Mutations in a nanobody modelled against a DUF6438 domain

The starting design is a 116-residue nanobody that sits across a loop and a helical surface of its target, a DUF6438 domain-containing protein from an Acidobacteriota bacterium. All structures and mutational effects described here come from computation, not from experiment. Residues are numbered sequentially along each chain, without an antibody numbering scheme.

Target sequence: MAEVKIEIKRDGSSTGCIGCTAEYSASIDGNGIVNYEGYSGIRLKGKHTFSISVEQVKDLISDFKKINFFALEDKYIDKKLPNGMTQFVDHAVKITTTLTVVNKTKSVFNFYGAPKELDQLQEKIHGIIIKLQQND

Starting nanobody sequence: EVQLVESGGGLVQAGGSLRLSCAASGSLDLIYGEGWYRQAPGKQRVVVASIASYGNTGYSNSVKGRFTISRDNAKNTVYLQMNSLKPEDTAVYYCWLGRRSGESYWGQGTQVTVSS

Structure prediction before any mutation:
């Protein structure tokens, strides 16, 4: 059985969107066990365990493969422009995503300038986490 | 590119109500949140109310209980229902939309004036 773990740390505290300040961490293993800790800006505080289907885990792993996650930068904090200048933003959500497959681990910090596909995957995971809390 | 079109501002007596609308069009993928900010003369633009992409709402303390933000997903329109208006609510109100990427878009602003 392949060793798989997806880890998310989300920090919305600096976004400037009052209702968007969710701060939590979560891990999803290959069996669909979700270990969650809510910190602030989110309904469910503290440590909780949830479950998603193995099919959902396989779908997420497929998404990580499609975006070539292991080849991404370690950090996205700004965008380099063709004129040599650097573009950055003051207010955005900070998301660290870590994927472990067997003996291989990659962690990506995303604030600004990441590929759109990474943003999409991170919001998909966030949606899963939010829906789990609504059922608790 | 995102375009925000605001409506509903005006002059109202203290204690009255107004409803602001903000219709969004253009590329609406990866929206993080939407909301309303306001700027009174000589003051900084400050957040009034927000609604996250998954429906969670937030309010500044000065408007909590009097203002309600809501969203019609079919029309891509965000509303701000403003009840029990006070003279201190007088400001230019701006619709805001933020992408997950950190990009912000603003409406043109609509004047709300509350007379005593």
């Amino acid at each position: 059985m392949a060793e798989v773990k997806i880890e998310i740390k989300r920090d919305g505290s600096s976004t400037g969107c009052i209702g968007c300040t969710a701060e939590y961490s979560a891990s999803i293993d290959g069996n669909g066990i979700v270990n969650y800790e809510g910190y602030s800006g989110i309904r469910l505080k503290g440590k909780h365990t949830f479950s998603i289907s193995v099919e959902q885990v396989k779908d997420l792993i497929s998404d990580f493969k499609k975006i070539n996650f292991f080849a991404l930068e370690d950090k996205y904090i700004d965008k380099k422009l063709p004129n040599g200048m650097t573009q950055f933003v003051d207010h955005a959500v900070k998301i660290t995503t870590t994927l472990t497959v067997v003996n291989k681990t990659k962690s990506v910090f995303n604030f600004y300038g990441a590929p759109k596909e990474l943003d999409q995957l991170q919001e998909k995971i966030h949606g899963i986490i939010i829906k789990l809390q609504q059922n608790d | 590119e995102v375009q925000l079109v605001e409506s509903g501002g005006g002059l109202v007596q203290a204690g009255g109500s107004l409803r602001l609308s903000c219709a969004a069009s253009g590329s609406l993928d990866l929206i993080y949140g939407e909301g309303w900010y306001r700027q009174a003369p000589g003051k900084q633009r400050v957040v009034v109310a927000s609604i996250a992409s998954y429906g969670n709402t937030g309010y500044s303390n000065s408007v909590k209980g009097r203002f309600t933000i809501s969203r019609d997903n079919a029309k891509n329109t965000v509303y701000l229902q403003m009840n029990s208006l006070k003279p201190e609510d007088t400001a230019v109100y701006y619709c805001w939309l933020g992408r997950r990427s950190g990009e912000s878009y603003w409406g043109q602003g609509t004047q709300v004036t509350v007379s005593s």

The target loop from T15 to C20 meets several parts of the binder. Binder Y32 in CDR1 hydrogen bonds to target T15 and the C20 backbone, while framework Y37 and CDR2 S50 bond to the backbone of target G16 and of I18 and G19, respectively. Binder V47, A52 and W96 rest against target I18, C20 and C17, in that order.

On the helical surface, binder D29 forms a salt bridge with target K116, and binder L30 lies against target K116, D119 and Q120. Binder Y54 reaches target E123, H126 and G127. Binder R100 in CDR3 pairs with the acidic target residues D119 and E123, but also lies near the positively charged target R10. Each variant below is made from the best design so far and compared with it.

Predicted binding to the target under L30N + T57P is impaired. The variant cannot be placed on the target with confidence, so its contacts are unknown. Asparagine puts a polar amide where binder L30 lay against target K116, D119 and Q120. Proline restricts the CDR2 backbone at a position that only grazed target G19. Either could be responsible, and neither is kept.

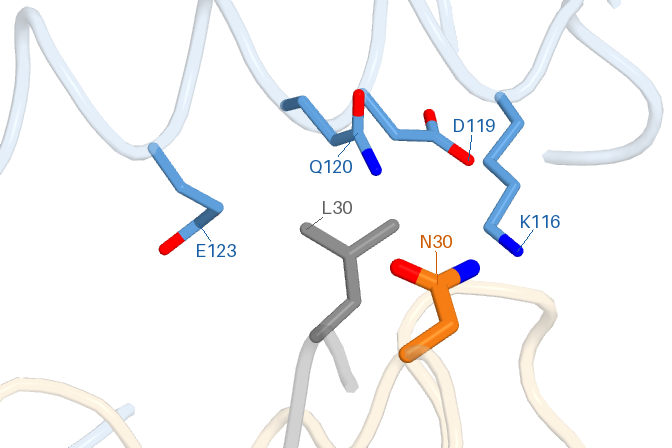
Close-up of L30N near target K116, D119, Q120 and E123, with the old side chain in gray, the new one in orange and target residues in blue. Throughout, dashed lines are the polar contacts of just the one model drawn; only those that persist from model to model count as bonds in the text.

Computed affinity after G33A + N56I stands below that of the best design so far, and again no reliable bound arrangement emerges. Binder G33 in CDR1 was in marginal contact with target C17 and C20, as was N56 in CDR2 with target G19. An added methyl group or a branched hydrophobic side chain might crowd this loop, but the two effects cannot be separated.

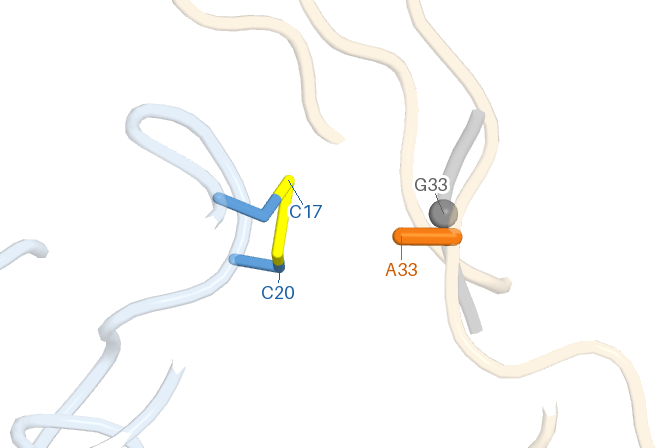
Close-up of G33A near target C17 and C20.

With S50D, the binder is predicted to bind the target much more tightly. Aspartate retains the serine's hydrogen bonds to the backbone of target I18 and G19 and adds close contact with C17 and I18. A carboxylate is a good acceptor for backbone NH groups, which may explain its fit to this loop. Binder Y54 also shifts, leaving target G127 to touch C20 and A22 and bond to the A22 backbone. S50D is carried forward.

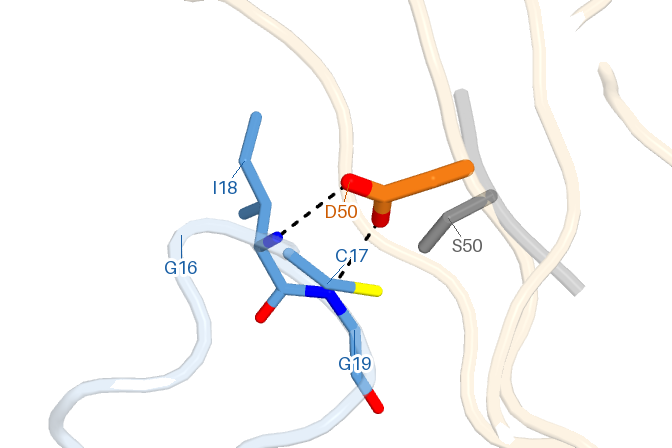
Close-up of S50D with target G16, C17, I18 and G19.

The mutations G33F + R100K are predicted to destabilize the complex greatly. Phenylalanine presses against target C17 and C20, where glycine made almost no contact. Lysine keeps the salt bridge to target D119 but loses the one to E123 and the hydrogen bond to Q122. Binder Y54 loses its bond to target A22 and returns toward E123 and G127. The ring may be displacing the binder from the loop, although the lysine could also contribute.

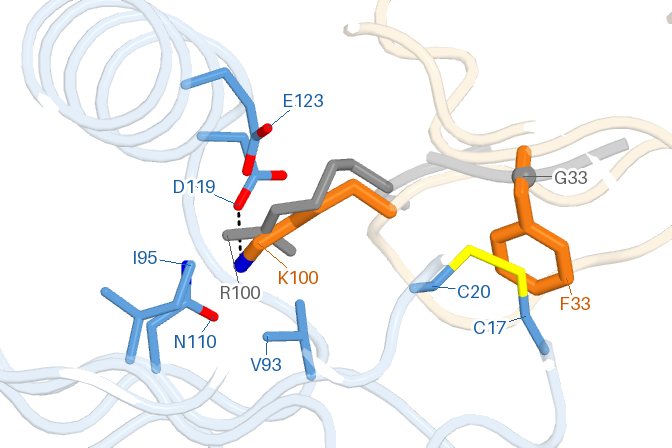
Close-up of G33F + R100K with target C17, C20, V93, D119 and E123.

For G58T, the prediction is a probable large impairment. Binder G58 in CDR2 just brushes target I18 and G19, and the threonine variant has no dependable placement on the target. A side chain that branches next to the backbone may not fit here, or CDR2 may need a conformation that glycine adopts more easily.

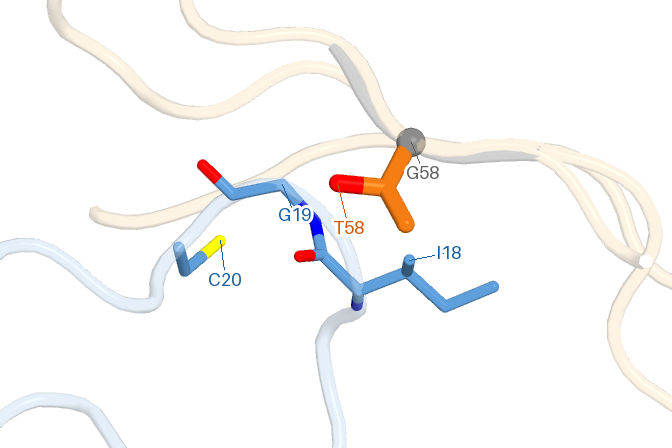
Close-up of G58T near target I18, G19 and C20, with the variant laid onto the earlier design's pose.

Modelled binding under D29W is essentially preserved. The salt bridge from this CDR1 position to target K116 gives way to contact between the tryptophan and the same lysine. An aromatic ring can lie along a lysine side chain, which may compensate for the lost charge pair. With no clear gain, D29 stays.

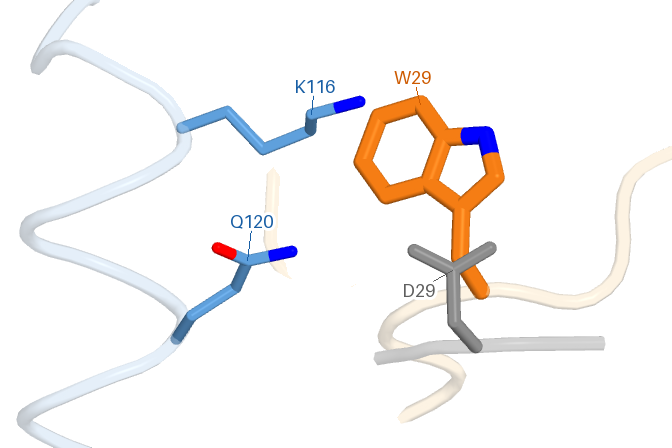
Close-up of D29W with target K116 and Q120.

Predicted affinity after L30G + N56T falls far below that of the best design so far. Glycine holds none of the contacts that leucine made with target K116, D119, Q120 and E123. Binder N56, which in the S50D design bonds to the backbone of target G41, is replaced by a threonine that bonds to the G19 backbone instead. Binder Y54 also leaves target C20 and A22. Removing the leucine's surface is a plausible cause, but this variant does not isolate it.

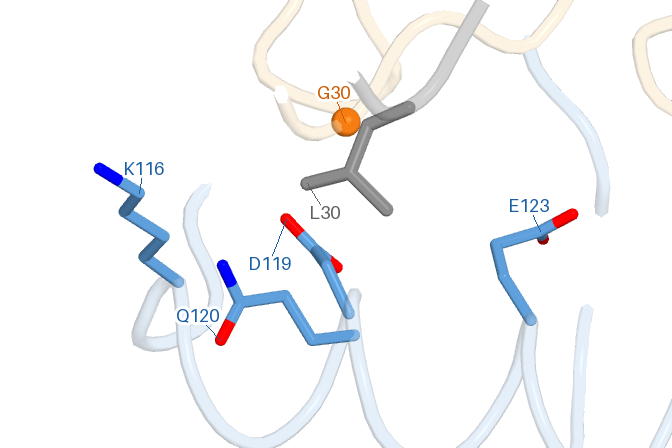
Close-up of L30G with target K116, D119, Q120 and E123.

With N56H, the binder is expected to bind about as tightly as before. Histidine maintains the hydrogen bond to the backbone of target G41 and adds contact with I42. The position evidently has room for a larger polar side chain, but the extra contact brings no clear benefit, and N56 is retained.

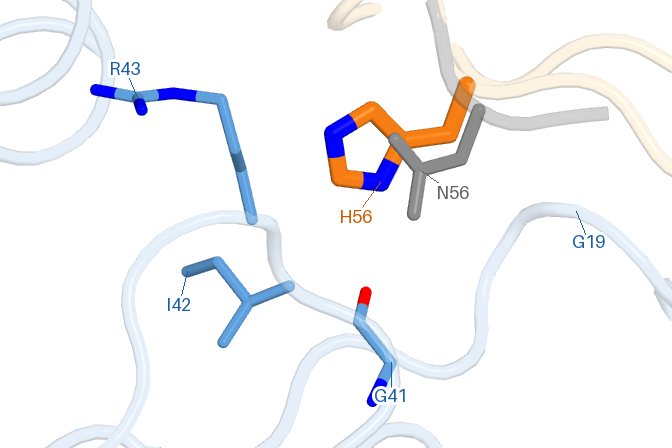
Close-up of N56H with target G19, G41, I42 and R43.

G58N destabilizes the modelled complex. Asparagine makes firmer contact with target I18 than glycine did, yet binder Y54 loses target C20 and A22 and moves toward E123 and G127. Together with G58T, this suggests that a side chain at position 58 disturbs the seating of CDR2, even when it adds a contact of its own.

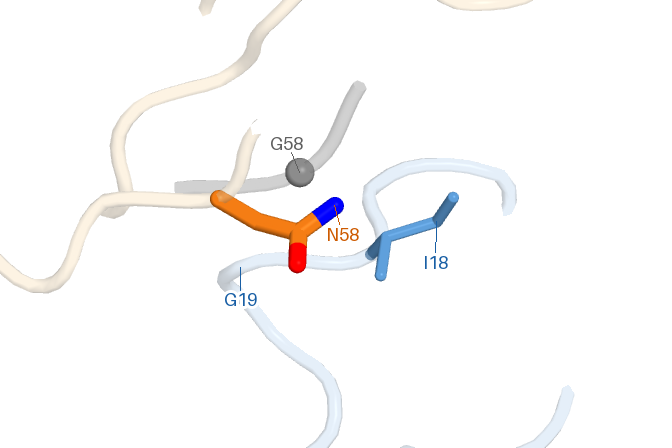
Close-up of G58N with target I18 and G19.

Y54R is computed to be a probable impairment. The tyrosine lay against target C20, A22, H126 and I130 and bonded to the backbone of T21 and A22. Arginine gives these up for a bond to the backbone of target E123 and contact with G127, and binder N56 loses its bond to target G41. The aromatic ring seems better suited than a flexible, charged side chain to this partly nonpolar space between loop and helix.

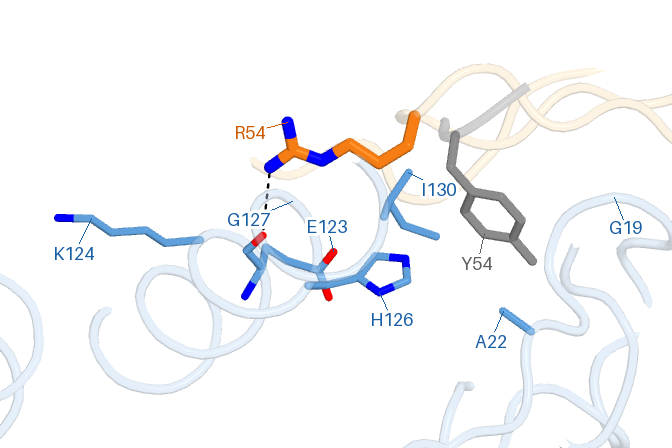
Close-up of Y54R with target A22, E123, H126, G127 and I130.

Predicted binding under A52Y is severely impaired. The methyl group of binder A52 in CDR2 sits directly against target C20, and with tyrosine there the bound position becomes uncertain. The likely explanation is that the ring is too large for so close an approach to the loop.

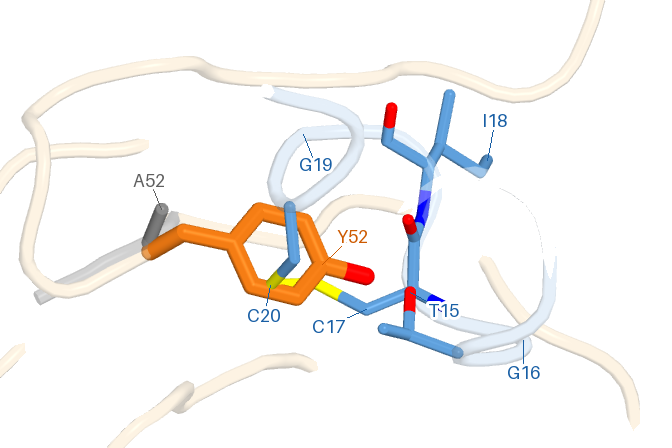
Close-up of A52Y near target residues T15 to C20, with the variant laid onto the earlier design's pose.

Computed affinity after R100Y stands about level with that of the best design so far. Tyrosine forfeits the salt bridges to target D119 and E123 but stays against V93 and E123. It also hydrogen bonds to target R10, where arginine brought two positive charges together. These changes may offset one another, which suggests that the salt bridges are dispensable. The mutation is not kept.

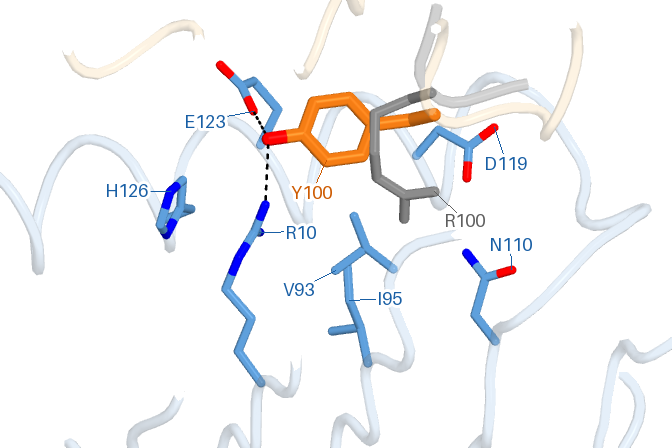
Close-up of R100Y with target R10, V93, D119 and E123.

With Y59S + E103D, the binder appears in the model to bind more tightly. Position 59 in CDR2 only skims target I18 as either tyrosine or serine, and position 103 in CDR3 has no persistent target contact as either acid. The contacts do not explain the gain, and neither mutation can be credited alone. Both are carried forward.

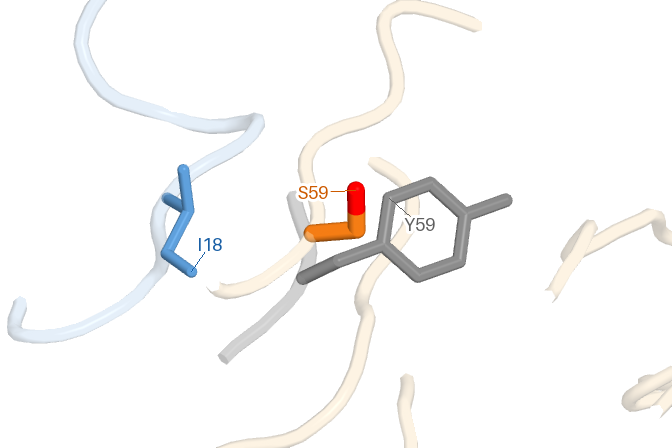
Close-up of Y59S near target I18.

R100V is predicted to stabilize the complex. Valine still touches target D119 and E123, while giving up the salt bridges to both, the hydrogen bond to Q122 and the contacts with V93 and I95. It also removes the positive charge near target R10. Arginine's charge pairs may not repay that repulsion and the cost of confining a long, charged side chain. Since tyrosine was only neutral, albeit in the preceding design, compact size may matter as well as charge. R100V is carried forward.

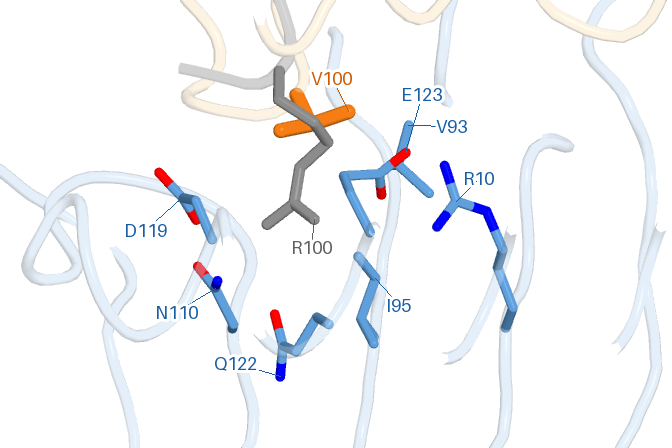
Close-up of R100V with target R10, V93, D119, Q122 and E123.

For L30I + N56T, the model indicates a probable impairment. Isoleucine keeps contact with target Q120 and E123 but no longer reaches K116 or D119. Threonine loses the hydrogen bond to target G41 and only grazes that residue and G19. Both side chains branch closer to the backbone than those they replace, and either loss of reach could account for the result.

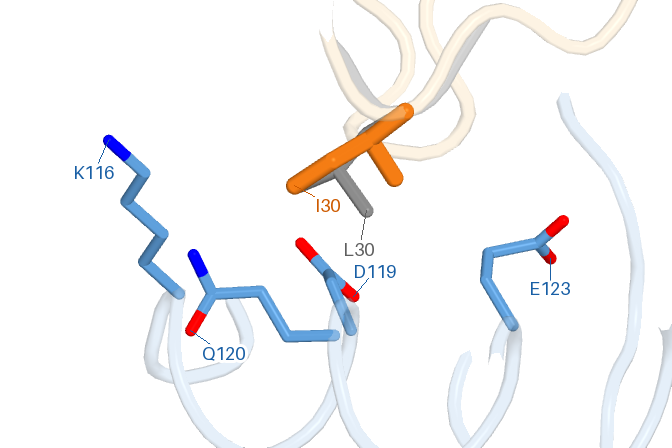
Close-up of L30I with target K116, D119, Q120 and E123.

Modelled binding under G33S + W96Y is impaired. Serine comes into contact with target C17, while the tyrosine in CDR3 loses the contact that tryptophan made with that same cysteine. A small polar group may be a poor substitute for the indole ring against C17. All the variants with a side chain at binder position 33 fare worse, but each also carries a second mutation.

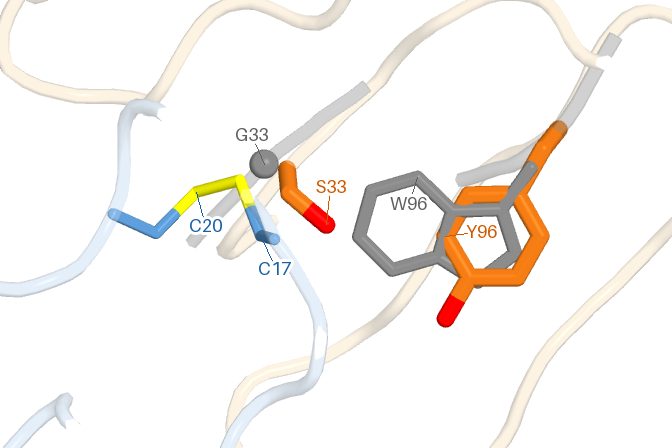
Close-up of G33S + W96Y with target C17 and C20.

Predicted affinity after A52S stands roughly level with that of the best design so far. Serine rests against target C20 as alanine does. Set beside A52Y, this suggests that small size matters more here than the absence of a hydroxyl group. A52 is retained.

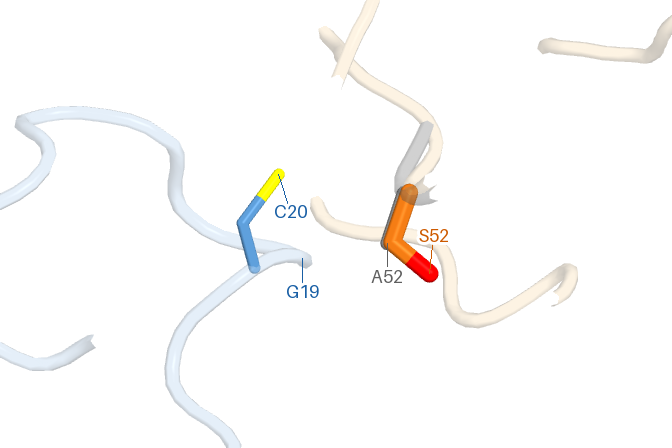
Close-up of A52S with target G19 and C20.

The best design overall carries S50D + Y59S + R100V + E103D and is predicted to bind far better than the starting design, with a confidently modelled interface. In this model, binder D103 forms a salt bridge with target K79. That contact was not seen when the mutation was introduced, so it is only a tentative explanation for the gain.

Final nanobody sequence: EVQLVESGGGLVQAGGSLRLSCAASGSLDLIYGEGWYRQAPGKQRVVVADIASYGNTGSSNSVKGRFTISRDNAKNTVYLQMNSLKPEDTAVYYCWLGRVSGDSYWGQGTQVTVSS

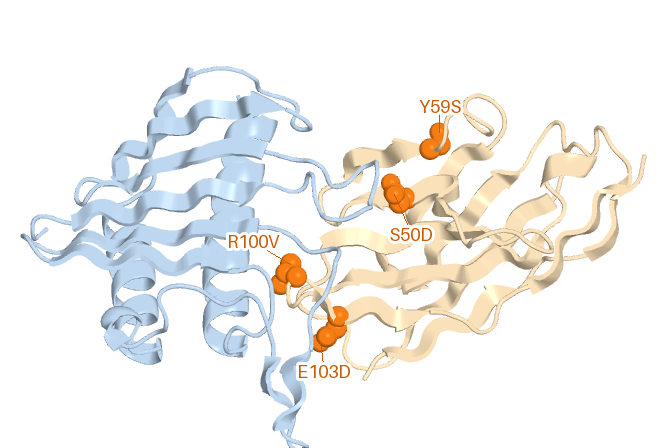
The whole final complex, with the target in pale blue, the binder in pale orange and the side chains that differ from the start as orange spheres.

The predictions favor a binder that fits closely around the target loop from T15 to A22. Aspartate at binder position 50, bonded to the backbone of target I18 and G19, gives the largest gain. Around it, the models favor a small residue at binder position 52 against target C20, glycine at 58, and tyrosine at 54 against target A22 and I130. Binder Y32 and V47 also hold the loop, but were never varied. Bulk at 52, threonine or asparagine at 58 and arginine at 54 are disfavored. G33 and W96 appear worth keeping, although the evidence comes only from paired mutations.

On the helical surface, the predictions favor a compact, uncharged residue such as valine at binder position 100 over an arginine that pairs with target D119 and E123 but lies near R10. Leucine at binder position 30 spans target K116, D119, Q120 and E123 and seems best retained, again on paired evidence. Binder position 29 accepts aspartate or tryptophan against target K116, and position 56 accepts asparagine or histidine bonded to the backbone of target G41. S59 and D103 are favored together, with their separate contributions unresolved.